Student: The target is a winged helix-turn-helix domain-containing protein from Nocardioides lijunqiniae: MFDVQDVRLDPESRRAWRGAQEVVLSRKEFDLVHALISRAGDVVTRDELMREVWHTSFWTSSKTIDVHLGWVRRKLGDDPRAPHLITTVRGRGLRFETGERPTE

The starting nanobody, numbered sequentially, is: QVQLQESGGGLVQPGGSLRLSCAASGSISGIVIMGWYRQAPGKQREQVATIESNGDTDYADSVKGRFTISRDNAKNTVYLQMNSLKPEDTAVYYCNAVRALRGYDFTESWGQGTQVTVSS

Predicted complex (target, then binder):
Amino acid sequence: MFDVQDVRLDPESRRAWRGAQEVVLSRKEFDLVHALISRAGDVVTRDELMREVWHTSFWTSSKTIDVHLGWVRRKLGDDPRAPHLITTVRGRGLRFETGERPTE
Amino acid sequence: QVQLQESGGGLVQPGGSLRLSCAASGSISGIVIMGWYRQAPGKQREQVATIESNGDTDYADSVKGRFTISRDNAKNTVYLQMNSLKPEDTAVYYCNAVRALRGYDFTESWGQGTQVTVSS
Repeated sequence: MFDVQDVRLDPESRRAWRGAQEVVLSRKEFDLVHALISRAGDVVTRDELMREVWHTSFWTSSKTIDVHLGWVRRKLGDDPRAPHLITTVRGRGLRFETGERPTE
Repeated sequence: QVQLQESGGGLVQPGGSLRLSCAASGSISGIVIMGWYRQAPGKQREQVATIESNGDTDYADSVKGRFTISRDNAKNTVYLQMNSLKPEDTAVYYCNAVRALRGYDFTESWGQGTQVTVSS
């Protein structure tokens, strides 16, 4: 069970919540959030996400990550223009924020 | 713009089968994901199945083993083969396509929906 910034994720049951409300995630969306929240505060690279969620070491585009991220942000109520849960770290990857304000 | 034309819905008895089709046209270059969603009366729209441009598929648990998504790239068409249909599968089924844009942007396009009714 992970619990970060009012998001709870249970890998055993594959269930997720935002606050008191259960959120229904697709398999890929769940796996994406799981890969990020399990390393909350750390950057997870696009290479790592493709290997862990899409199970491939060979790809021509990682744009599928951006699509699933957009869907996840919508379902979790994370503002894509000013995200507080999952941020894009340009040139590096994605990070599930811990809720502490990061230094610039 | 991506335009989506659904077909194949209808009335079927429990245990029966249907095959839905969704033909994509227009600005189809850059489509990275296509899929089927459904909405029953009084319920939220839910994912049924998706297929990515690399062939990777994903299914809702409630349809796994009964439904199969496939794609014919030459026809720019995705199919949903629905077997062993149950009354709880009754819904309007919508086709969805996601086209990647420049940078990190993308757009979603939706079909008008096709009714599937499973009743005895």

Tutor: All structures and effects on binding here are a prediction model's educated guesses, not measurements.

Student: What does the first round, E52->K in the binder's CDR2, do?

Tutor: The design ranks far worse, with no reliable pose. E52 hydrogen-bonds to the target's W54 and T64 and rests against W54. Lysine cannot accept hydrogen bonds, and it probably brings a positive charge too near the target's K28.

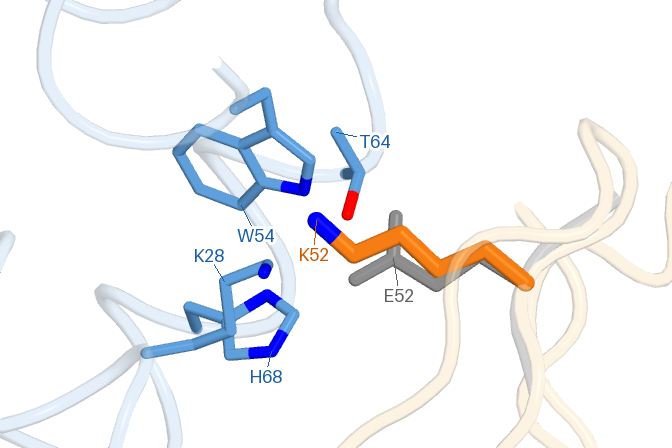
E52->K laid onto the earlier pose near target K28, W54, T64 and H68, with the old side chain gray, the new one orange and target residues blue. Throughout, dashed lines are the polar contacts of just the one model drawn; a bond that most other predictions lack is treated as absent in the text.

Student: What about T57->L, in the same loop?

Tutor: The modelled interface deteriorates sharply, leaving the binder's placement uncertain. T57 only grazes the target's K28, so its contacts don't explain this.

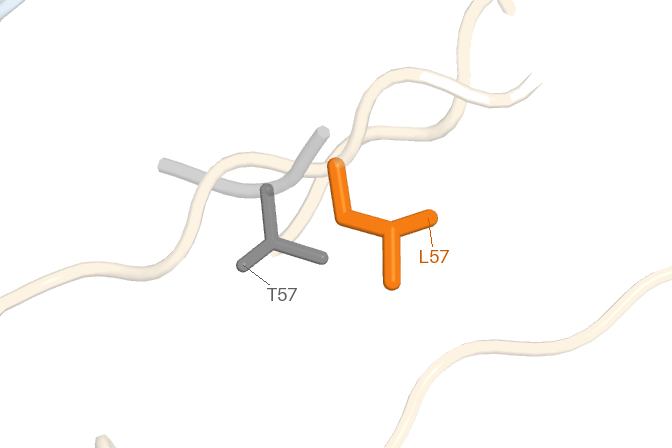
T57->L, with no target residue close enough to draw.

Student: And E52->D together with N54->G?

Tutor: That pair ranks far worse and yields no trustworthy complex. The binder's N54 has no lasting target contact. Aspartate keeps the charge of E52 but may be too short to reach its partners, though glycine could also loosen the loop.

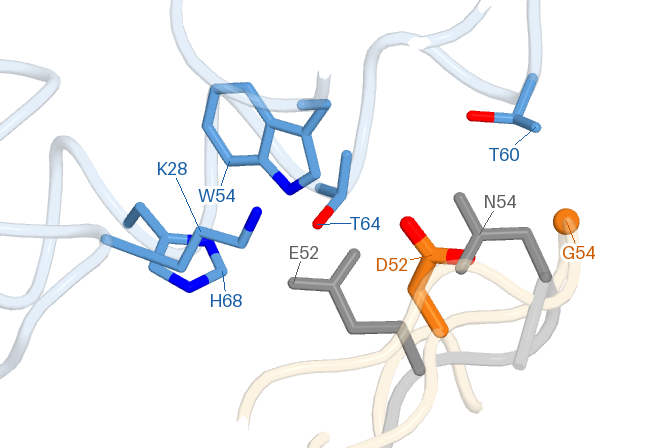
E52->D and N54->G, with target K28, W54, T60, T64 and H68.

Student: How does E52->H fare?

Tutor: It ranks much worse, with no dependable pose. Histidine can hydrogen-bond, but its largely neutral ring presumably cannot mimic glutamate's carboxylate beside the target's W54 and T64.

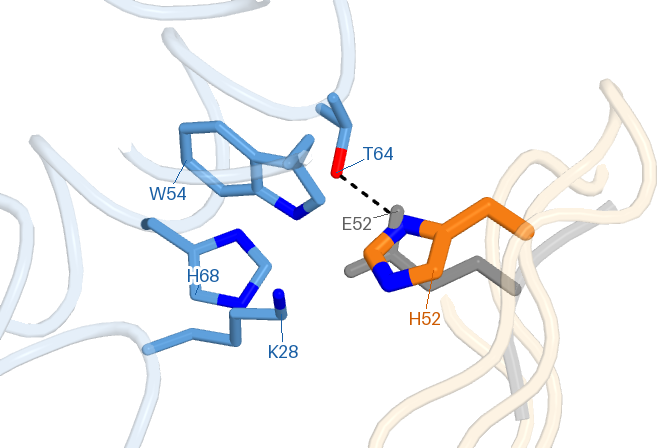
E52->H, with target K28, W54, T64 and H68.

Student: What happens with V98->S in CDR3?

Tutor: The modelled interface deteriorates badly, and the binder finds no convincing position. V98 lies against V67 and W71 on a target helix. A hydroxyl is probably a poor match for that nonpolar patch.

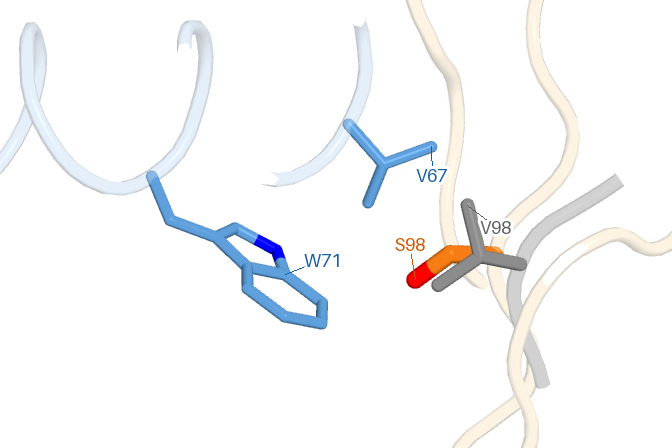
V98->S, with target V67 and W71.

Student: And E52->T?

Tutor: This too ranks far worse, without a reliable pose. Threonine is short and uncharged, so it likely cannot reproduce glutamate's bonds to the target's W54 and T64. The starting design remains the current lead.

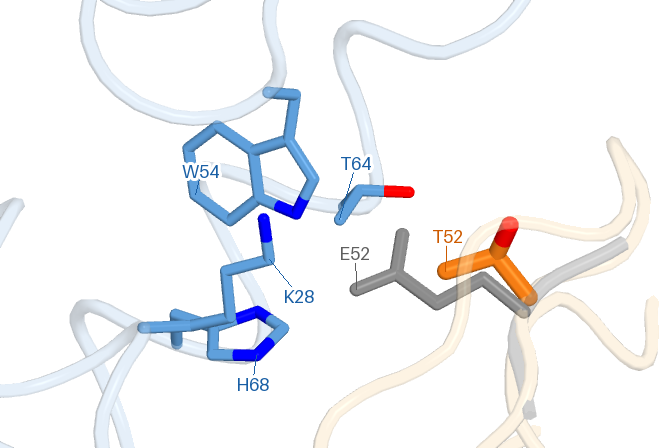
E52->T, with target K28, W54, T64 and H68.

Student: What does Y104->R do in CDR3?

Tutor: The modelled interface improves greatly, making this the current lead. Tyrosine simply rests on the target's D66, whereas arginine keeps that contact and adds a salt bridge. The pairing appears to outweigh the like charge of the target's nearby R46.

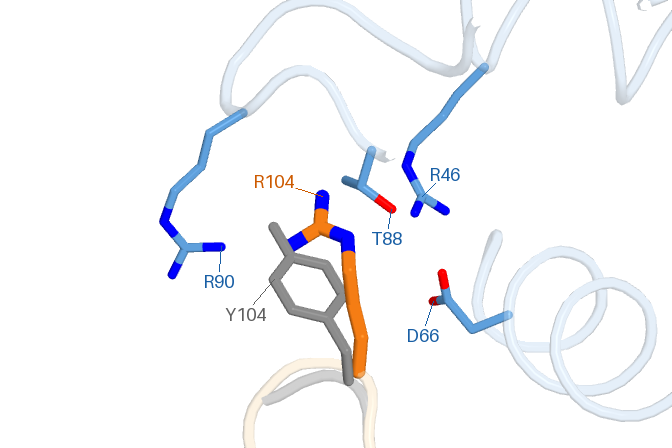
Y104->R, with target R46, D66, T88 and R90.

Student: How about N54->S in CDR2?

Tutor: It ranks better and is carried forward. Neither residue touches the target consistently, and the binder's L101 even loses its backbone hydrogen bond to the target's K63. The contacts leave this gain unexplained.

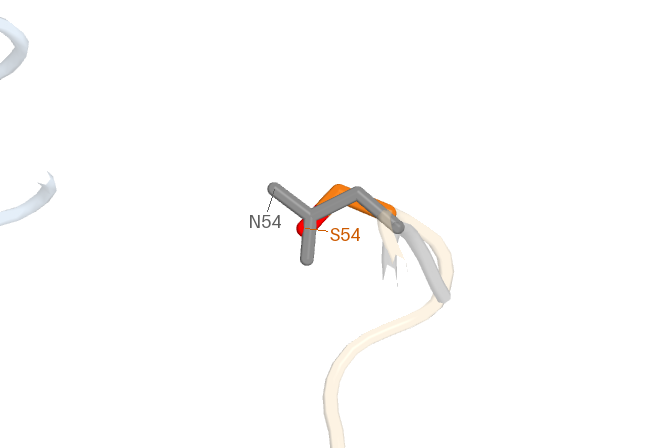
N54->S, with no target residue within drawing range.

Student: What comes of I33->F in CDR1 with Y59->W in CDR2?

Tutor: Together they rank far worse than the current lead, and the pose becomes uncertain. I33 sits against the target's V67 and W71, where a phenyl ring may be too bulky. Y59 only brushes the target's R27, but this round alone cannot separate the replacements.

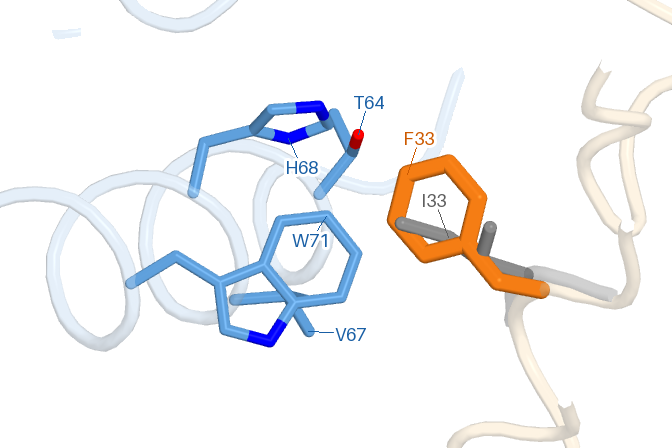
I33->F, with target T64, V67, H68 and W71.

Student: And D56->S in CDR2 with V98->A?

Tutor: The modelled interface improves, and both enter the current lead. S56 hydrogen-bonds to the target's K28 in place of aspartate's salt bridge, and the binder's E52 now forms a salt bridge with that lysine. A98 keeps contact with the target's V67 but loses W71, while the binder's V32 settles against the target's K63 and T64. Neither replacement can take sole credit.

Student: How does that square with serine at 98?

Tutor: Alanine is similarly small but nonpolar, which suggests that polarity was the trouble, although the surrounding sequence differs too.

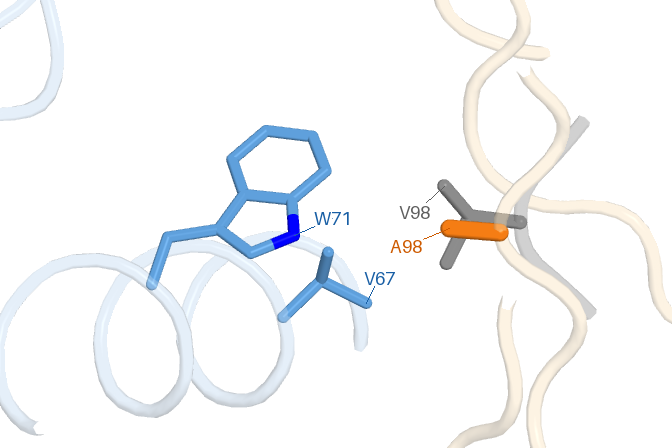
V98->A, with target V67 and W71.

Student: What does Y59->D bring?

Tutor: The ranking hardly moves, so the current lead stays. Like tyrosine, aspartate only skims the target's R27, with no salt bridge despite the opposite charges. A new hydrogen bond from the binder's D58 to the target's S26 brings no evident benefit.

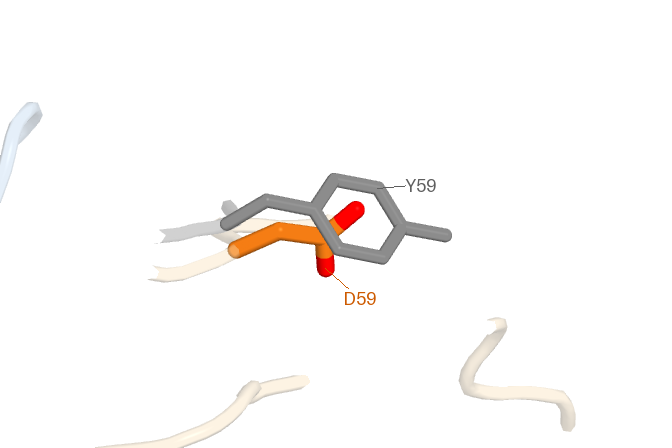
Y59->D, with no target residue near enough to show.

Student: What about F106->W in CDR3?

Tutor: The modelled interface holds level, and F106 is retained. Both rings cover the target's D66, V67, G70 and W71. Tryptophan adds a hydrogen bond to the D66 backbone, and the binder's G103 backbone gains one to the target's K63. However, the binder's R104 loses its salt bridge to D66, so the changes may cancel.

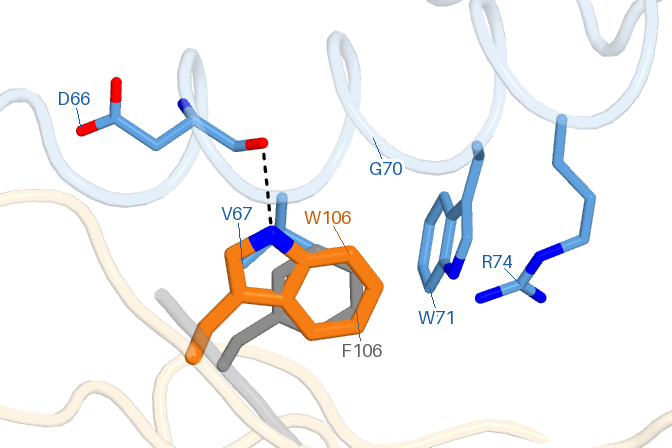
F106->W, with target D66, V67, G70, W71 and R74.

Student: And F106->L?

Tutor: That ranks far worse. Leucine still reaches the target's V67, G70 and W71 but no longer D66. Neighboring contacts shift too: the binder's A98 moves from V67 to W71, and its A100 from K63 to D66. A broad aromatic ring seems to suit this surface, where the target's G70 leaves room to lie flat on the helix.

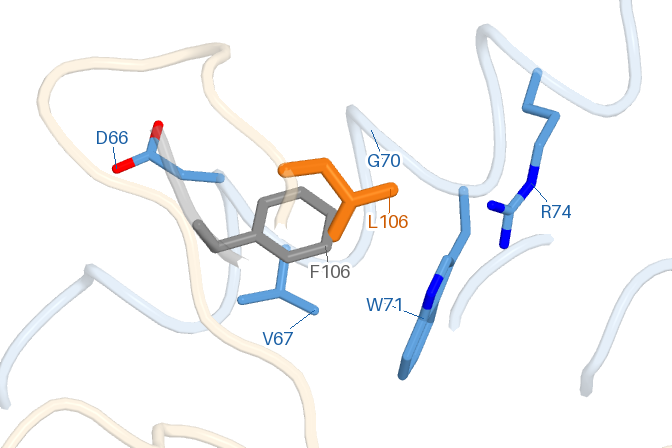
F106->L, with target D66, V67, G70, W71 and R74.

Student: What does Y59->W do on its own?

Tutor: It ranks about the same and is not kept. Tryptophan leans on the target's R27, and the binder's K64 no longer sits near that like charge, with no net gain. This points to I33->F as the likely problem in the earlier pair, though the current lead has changed since.

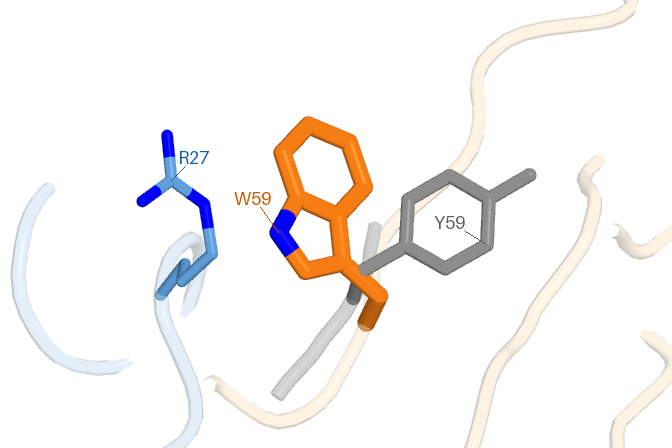
Y59->W, with target R27.

Student: How does E52->L with R104->Y fare?

Tutor: The modelled interface deteriorates severely. L52 still touches the target's T64 but loses all of glutamate's polar bonds and its contact with the target's W54. The binder's S56 and T57 also lose their hydrogen bonds to the target's K28. Y104 rests on the target's D66 and T88, without a salt bridge.

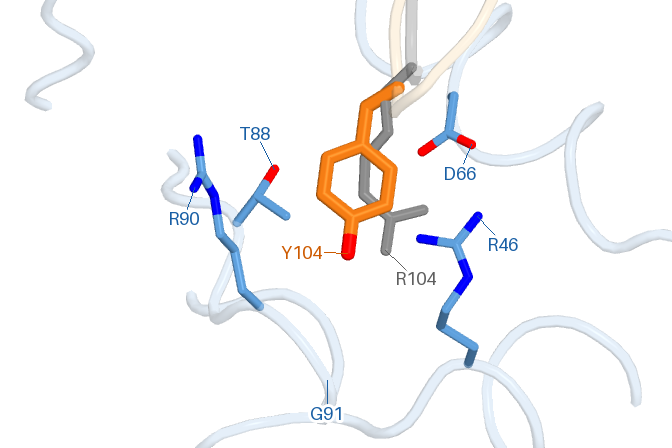
R104->Y, with target R46, D66, T88, R90 and G91.

Student: And R104->Y alone?

Tutor: The ranking is essentially unchanged, so R104 stays, and E52->L appears responsible for the previous drop. Tyrosine gives up the salt bridge but lies against the target's R46, D66, T88 and R90, and hydrogen-bonds to the G91 backbone. That wider contact may compensate. Arginine's large early advantage seems to depend on the rest of the binder.

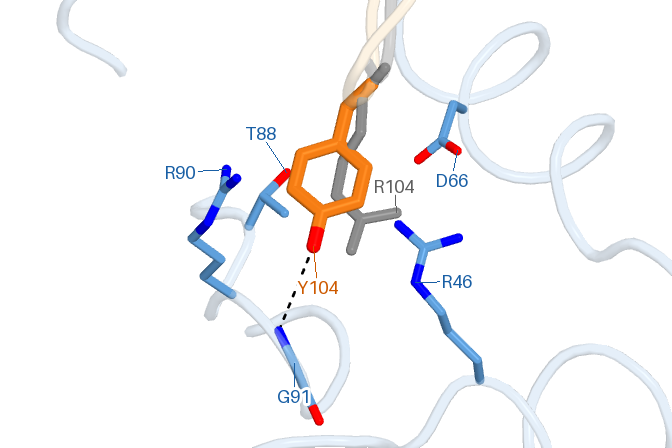
R104->Y as a single replacement, with target R46, D66, T88, R90 and G91.

Student: Which design is best overall?

Tutor: The one carrying N54->S, D56->S, V98->A and Y104->R, which ranks far better than the start and has a confidently predicted interface: QVQLQESGGGLVQPGGSLRLSCAASGSISGIVIMGWYRQAPGKQREQVATIESSGSTDYADSVKGRFTISRDNAKNTVYLQMNSLKPEDTAVYYCNAARALRGRDFTESWGQGTQVTVSS

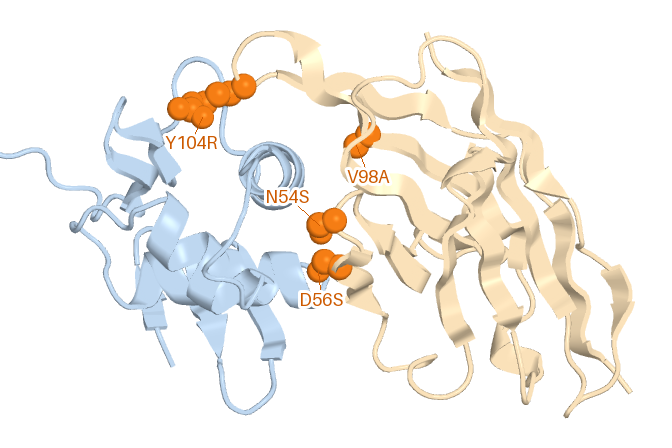
The whole final complex, with the target pale blue, the binder pale orange and side chains that differ from the start as orange spheres.

Student: So what does this target want from a binder?

Tutor: The predictions favor glutamate at binder position 52, bonding to the target's K28, W54 and T64. The binder's S56, T57 and D58 add hydrogen bonds around K28, and its framework D61 pairs with the target's R27.

On the target helix bearing V67 and W71, they favor nonpolar binder residues: isoleucine at 33, a small side chain such as alanine at 98, and an aromatic ring at 106. Alongside, the binder's E108 bonds to the target's W71 and R74. At binder position 104, arginine pairs with the target's D66, though tyrosine does as well in the final setting. Serine is favored at binder position 54 for unclear reasons, and 59 is tolerant.

In the binder, the predictions argue against replacing E52, against leucine at 57 or 106, against serine at 98, and probably against a bulky ring at 33.